Scientist: A helical proline next to an aspartate marks this site on hydrogenase maturation protease, with leucines and more acidic residues nearby.

The target sequence is MSRTVIIGIGNDYRGDDGAGLEAARALGGLENGGDPAELVEAWTGADLAVVIDCAHAHDPPGTIRCHAGLGLPPAGHTSTHGLSLADALDLGRALGRLPRRLVVVTVEGAGFELGAPLSPAVRQALPELISRCAEVARPPACPRSGGSRRGSA

The starting design, an 88-residue minibinder, is SRERLEKLDTVFRVHLREAARQANPENLGDYLEVRGFLLELRRQVADGEVTGEEALAQVDGFKPNKAFRKLPRKLRAALKEVYDQPEQ

Computed backbone of the complex, before any changes:
Amino acid sequence: MSRTVIIGIGNDYRGDDGAGLEAARALGGLENGGDPAELVEAWTGADLAVVIDCAHAHDPPGTIRCHAGLGLPPAGHTSTHGLSLADALDLGRALGRLPRRLVVVTVEGAGFELGAPLSPAVRQALPELISRCAEVARPPACPRSGGSRRGSA
Amino acid sequence: SRERLEKLDTVFRVHLREAARQANPENLGDYLEVRGFLLELRRQVADGEVTGEEALAQVDGFKPNKAFRKLPRKLRAALKEVYDQPEQ
Repeated sequence: MSRTVIIGIGNDYRGDDGAGLEAARALGGLENGGDPAELVEAWTGADLAVVIDCAHAHDPPGTIRCHAGLGLPPAGHTSTHGLSLADALDLGRALGRLPRRLVVVTVEGAGFELGAPLSPAVRQALPELISRCAEVARPPACPRSGGSRRGSA
Repeated sequence: SRERLEKLDTVFRVHLREAARQANPENLGDYLEVRGFLLELRRQVADGEVTGEEALAQVDGFKPNKAFRKLPRKLRAALKEVYDQPEQ
């Protein structure tokens, strides 16, 4: 049975930088403040790690993107915690503790003021962000000649 | 070995950058203490001045305040995992 971990990265006190944490809470995932060693601990032994973060990619606020791959970590300039994630990948590689697969799901932020709530654009995008992360985390349908798409219960 | 030293350097580099990310005006003095400890231990390791056991003992003796309180345990665990790997 594959093991998937969902990890939201962010800061609730910095406006839209709380979006990853909100999505993780909704999905029953782990919350992380960006510490590389804690990220490595969170994904050790995972077949899939889904990391949710806010982006600074100059897209329209609320834009959701997915990036997959261990060899292509998100650049620090595309997510608010991209440098911490890159450090976590470097550390995990040195320790032999990488997840088998990594997917980073981002939502483009509009504002990051101390104490601000989520912006309207990010708040409106949050249900789709959660849905996309849930879809990414779901085991693939069992491809099967001859059976129904869903096997018996 | 060169591979081991590269992994140890990665451990120090990651922890140095994380400490810098946690630094703010309120904890600046504590941050500078952590930075100094990390840089000096990194140098001693790179120069062959300490064994793995001696490096871990130095980490065990380092007691930073508040925002950096968890750093020694994380550093120790990462260093120990590298030192416990077979050399090539």

What kind of evidence do we have for its variants?

Colleague: Every structure and binding outcome here is computed by a model, not measured. Each mutation is made in the binder and judged against the reference, meaning the best design so far.

Scientist: What does R21T do to the starting design?

Colleague: R21, on helix 1, hydrogen bonds to the target's S84 and forms a salt bridge with its D87. The mutant is a poorer predicted binder. Threonine makes no lasting contact, probably because it is too short. Elsewhere the binder's R13 gains a salt bridge to target D90, but its K74 stops packing against target A37 and E38.

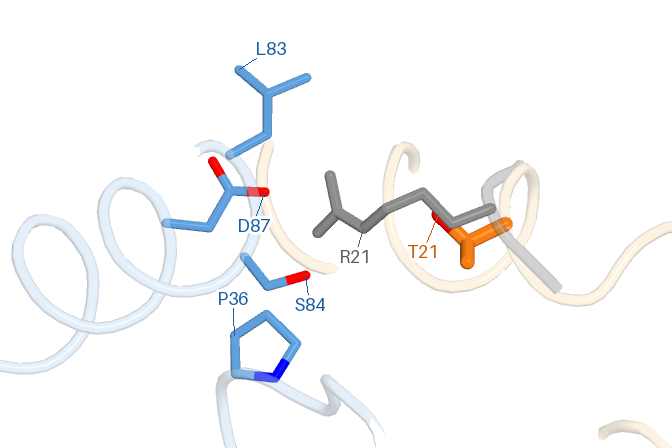
R21T near target P36, L83, S84 and D87, with the old side chain gray, the new one orange and target residues blue. Only one of the repeated predictions is pictured each time, with dashes for its possible hydrogen bonds; the text counts only contacts that most of the models share.

Scientist: How about V14A, on the same helix?

Colleague: V14 rests against that proline, the target's P36, along with its D87 and L91. With alanine, the design is a far poorer predicted binder. The model cannot place it reliably, so there are no new contacts to read. Presumably a methyl group leaves too much of this space empty.

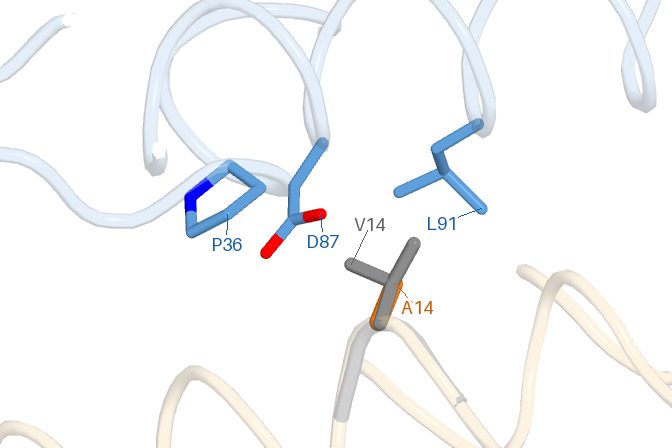
V14A laid onto the reference pose, beside target P36, D87 and L91.

Scientist: And a larger side chain there, V14W?

Colleague: Tryptophan replaces the same valine between target P36 and L91, and the result is a far poorer predicted binder, with no dependable position on the target. The likely reason is that the indole, though hydrophobic, needs more room than the site offers.

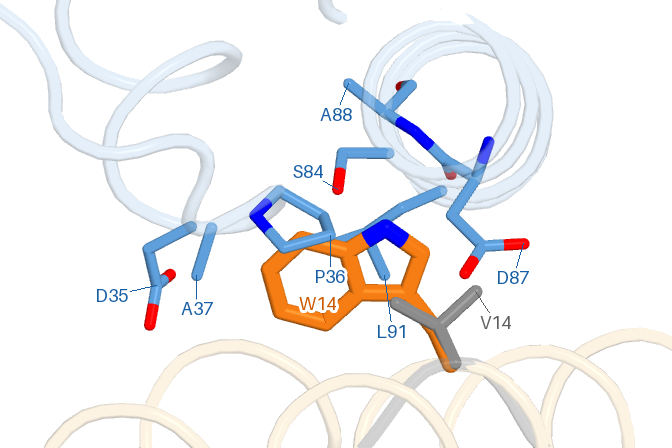
V14W overlaid on the reference pose, among target residues including P36, S84, D87 and L91.

Scientist: What about V14D, closer to valine in size?

Colleague: This puts an acid where valine touches target P36, D87 and L91. It too is a far poorer predicted binder, and its placement is uncertain. Burying a carboxylate against nonpolar groups is probably costly, especially beside another aspartate. The starting design remains the reference.

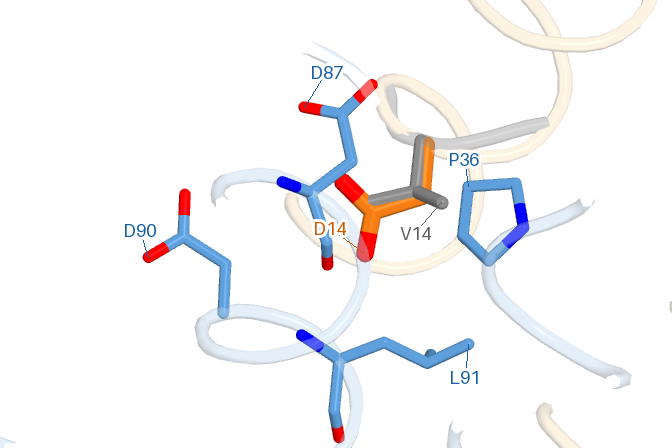
V14D superimposed on the reference pose, with target P36, D87, D90 and L91.

Scientist: Over on helix 4, what happens with E81W?

Colleague: E81 lies against the target's R97 and forms a salt bridge with it. The tryptophan design is a poorer predicted binder. Its ring contacts target L95 and R97, but the salt bridge goes, as does a hydrogen bond from binder Q85 to the backbone of target A94. The bulk may keep this end of the binder from settling.

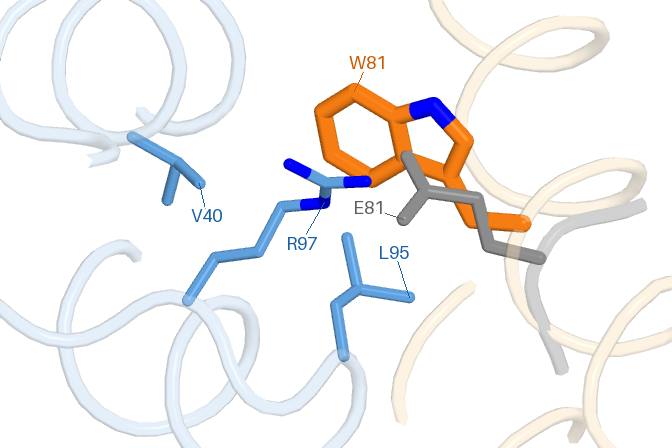
E81W beside target V40, L95 and R97.

Scientist: And E81A?

Colleague: This also removes the glutamate's pairing with target R97. It is a far better predicted binder and becomes the reference. A81 sits against target L95, and binder V11 now reaches target L91. Since tryptophan also touches L95, the advantage seems to lie in being small, which may let both helices fit snugly against the leucines.

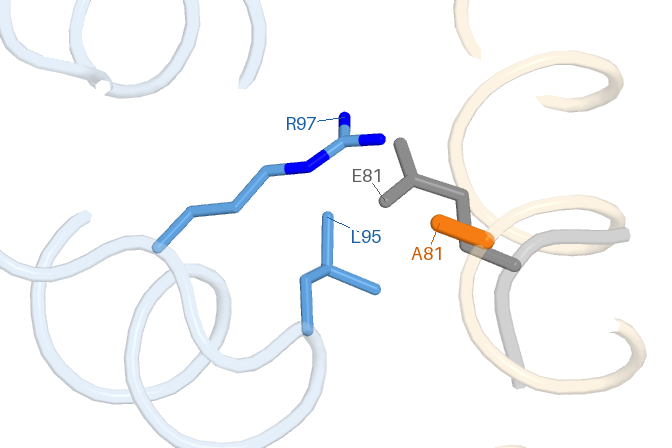
E81A beside target L95 and R97.

Scientist: With A81 carried forward, how does V14R fare?

Colleague: It swaps the valine on target P36, D87 and L91 for a long, positive side chain, and gives a far poorer predicted binder. No trustworthy complex emerges. Arginine could in principle pair with D87, but its length and charge probably do not suit this compact spot.

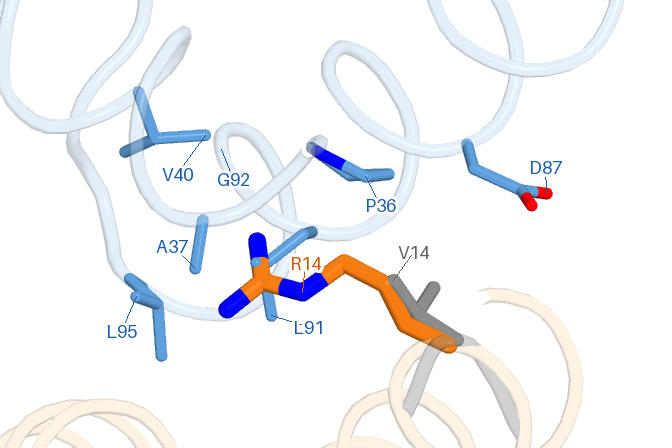
V14R laid onto the reference pose, among target residues including P36, V40, D87 and L91.

Scientist: What does K7T do?

Colleague: K7, early in helix 1, leans on the target's A94. Threonine there makes a far poorer predicted binder, which the model cannot dock with confidence. Lysine's long carbon chain may cover A94 as threonine cannot, though that contact hardly explains so large a loss.

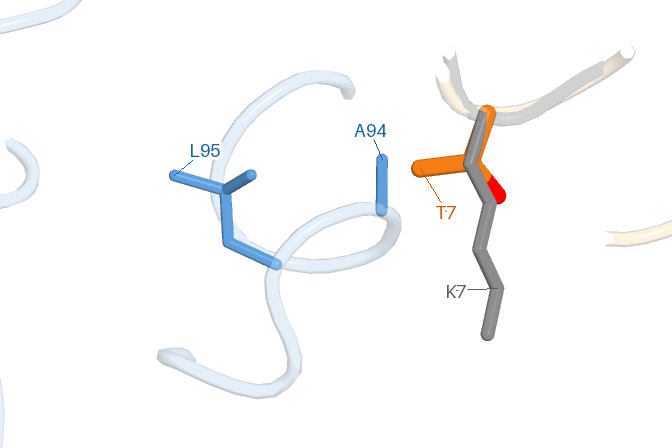
K7T overlaid on the reference pose, near target A94 and L95.

Scientist: What comes of E18D?

Colleague: E18 touches target D35 and P36, holding its negative charge close to that of D35. The aspartate version is a poorer predicted binder. It keeps the P36 contact and the nearby like charge but no longer packs against D35, and binder K74 loses its salt bridge to target E38. Shortening the acid seems to sacrifice contact without relieving repulsion.

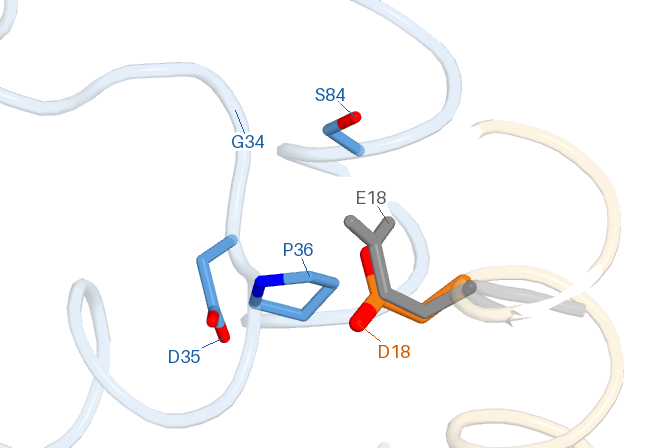
E18D with target G34, D35, P36 and S84.

Scientist: And E18N?

Colleague: Here the glutamate beside target D35 and P36 becomes a neutral amide. This design is a better predicted binder and takes over as the reference. N18 touches both residues and hydrogen bonds to D35. Asparagine and aspartate are nearly the same size, so the gain likely comes from replacing a repelling charge with a hydrogen bond donor.

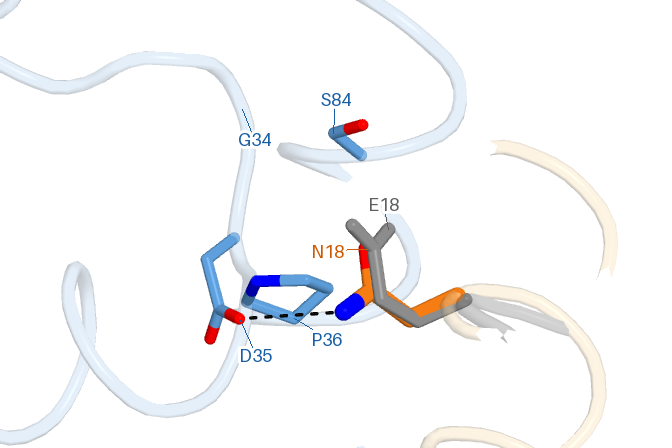
E18N with target G34, D35, P36 and S84.

Scientist: Now that the reference has N18 and A81, what does A81E do?

Colleague: It puts the original glutamate in place of the alanine touching target L95, and the design is a poorer predicted binder. The salt bridge to target R97 returns, but binder Q85 loses a hydrogen bond to the backbone of target L95, and binder N18 stops packing against target D35. Close fit again appears to outweigh the charge pair, and A81 stays.

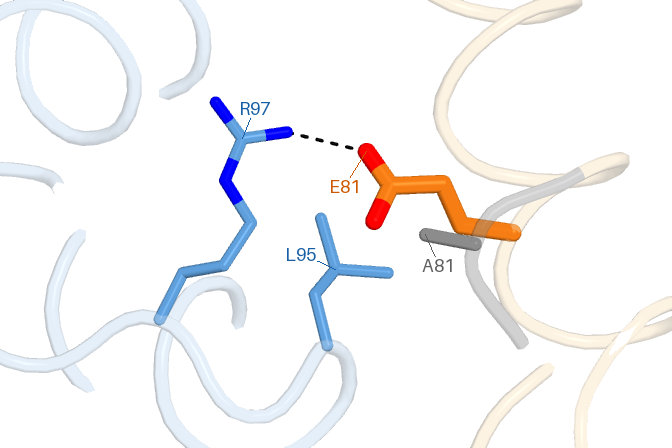
A81E next to target L95 and R97.

Scientist: How does K70R compare?

Colleague: K70, on helix 4, only grazes the target's E38. The mutant is about as good a predicted binder as the reference, which keeps its lysine. Arginine does form a salt bridge with E38, but at the rim of the interface, competition from water may leave little net benefit.

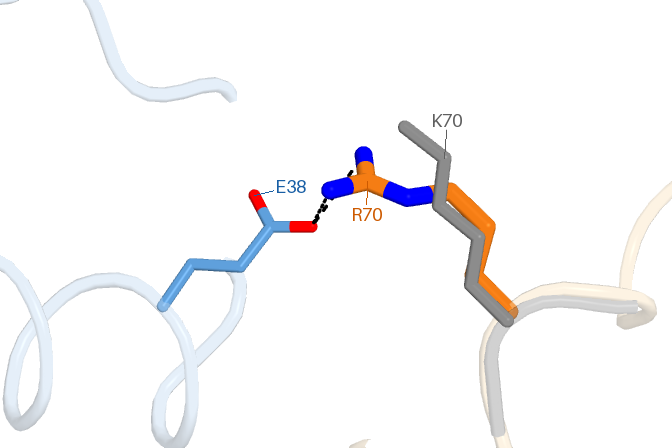
K70R next to target E38.

Scientist: What about V14E?

Colleague: The valine against target P36, D87 and L91 gives way to an acid longer than aspartate. The outcome is a far poorer predicted binder with no reliable placement. The extra reach presumably still leaves a negative charge in nonpolar surroundings near D87.

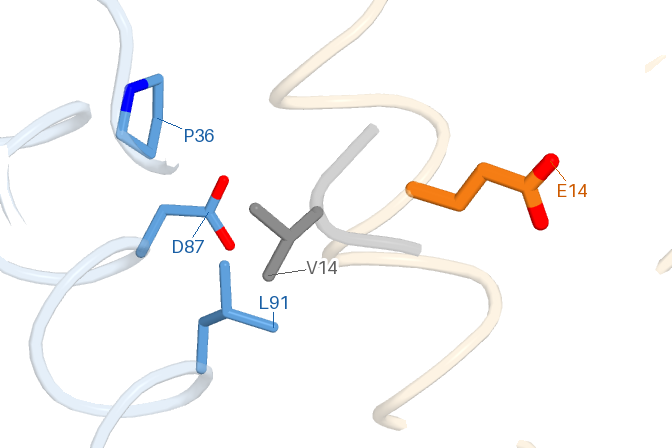
V14E superimposed on the reference pose, with target P36, D87 and L91.

Scientist: And at the neighbouring position, H15N?

Colleague: H15 just brushes target A37 and L91. Asparagine makes the design a poorer predicted binder. It holds no consistent contact, and binder A81 comes away from target L95. The histidine ring may supply bulk that supports the packing around it.

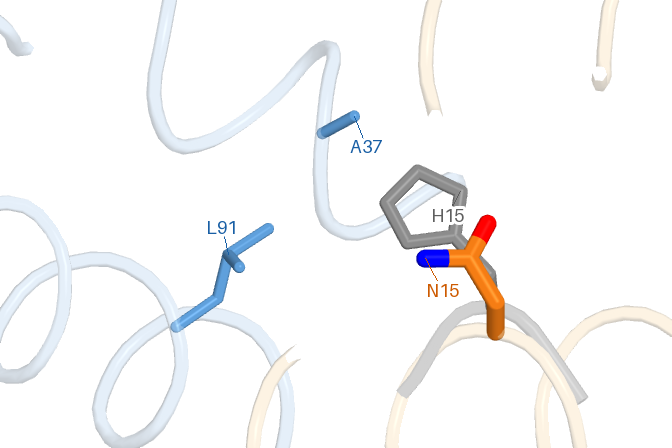
H15N near target A37 and L91.

Scientist: What is the effect of A78S?

Colleague: A78, on helix 4, rests on the target's L95. The serine design is a better predicted binder, so it becomes the reference. S78 touches the same leucine and shows no new hydrogen bond to the target, so the contacts do not explain the gain.

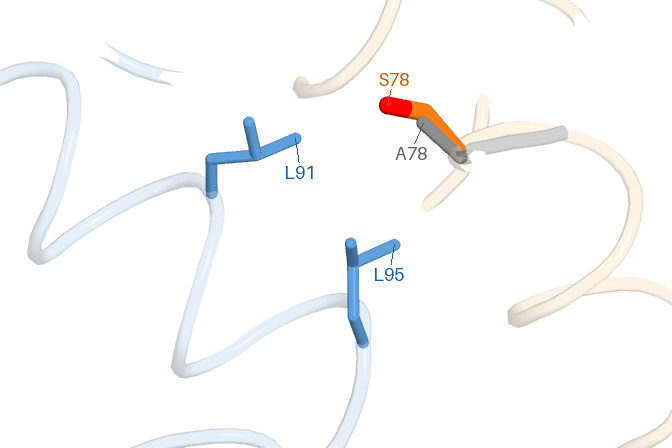
A78S near target L91 and L95.

Scientist: With S78 in place, what does H15F give?

Colleague: In this reference H15 has only a glancing contact with target A37. The mutant is neither a clearly better nor a poorer predicted binder, and histidine stays. Phenylalanine packs against A37. Taken with H15N, this suggests that a ring's bulk matters more here than histidine's polarity.

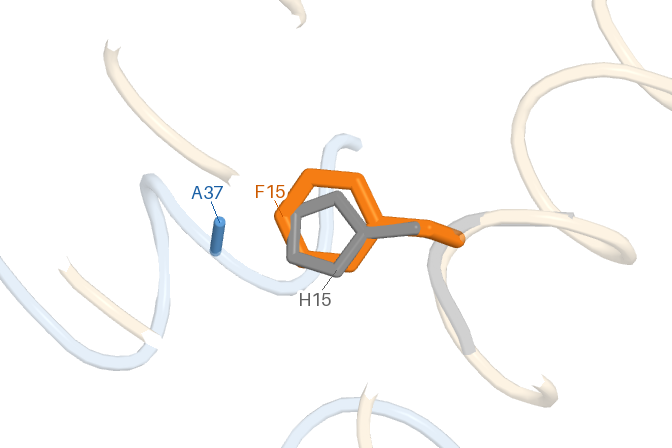
H15F beside target A37.

Scientist: And V14R, on the reference carrying N18, S78 and A81?

Colleague: Valine still sits against target P36, D87 and L91, and replacing it again yields a far poorer predicted binder that cannot be placed reliably. The gains elsewhere apparently do not make room for a long, charged side chain here.

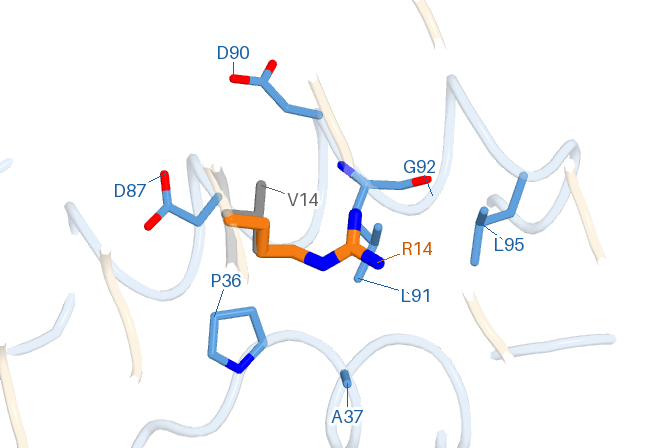
V14R laid onto the reference pose, among target residues including P36, D87, D90 and L91.

Scientist: Which design ranks highest overall?

Colleague: The one carrying E18N/A78S/E81A. It is a far better predicted binder than the start, and its interface is modelled with confidence.

Its sequence is SRERLEKLDTVFRVHLRNAARQANPENLGDYLEVRGFLLELRRQVADGEVTGEEALAQVDGFKPNKAFRKLPRKLRASLKAVYDQPEQ

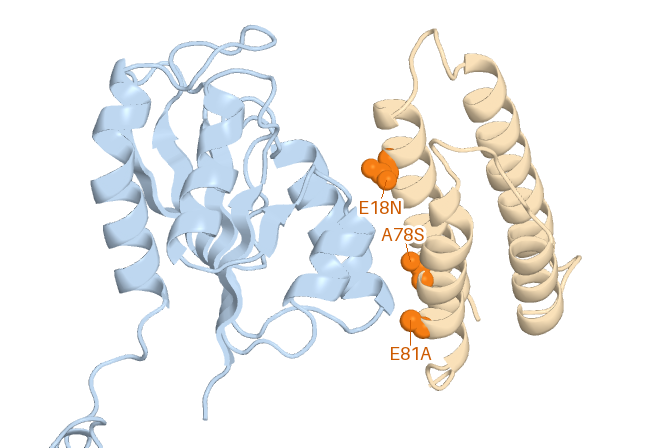
The whole final complex, with the target pale blue, the binder pale orange and the side chains changed by E18N/A78S/E81A as orange spheres.

Scientist: So what does this target want from a binder?

Colleague: On helix 1, the predictions favor a compact hydrophobic side chain at position 14, against target P36, D87 and L91. Valine far outranks the smaller, larger and charged alternatives tried. They also favor keeping K7 on target A94, R21 reaching target S84 and D87, and a ring at position 15. Position 18 does best with a neutral hydrogen bond donor facing target D35.

On helix 4, they favor small residues over target L95, with serine at 78 and alanine at 81. The binder's T10, V11, R17, K74 and Q85 also contact the target, though no mutation tests them.

The predictions argue against replacing V14, shortening the side chains at 7 or 21, placing an acid beside target D35, or putting tryptophan or glutamate at 81. At this site, they reward a close fit against the target's proline and leucines more than an added salt bridge at the edge.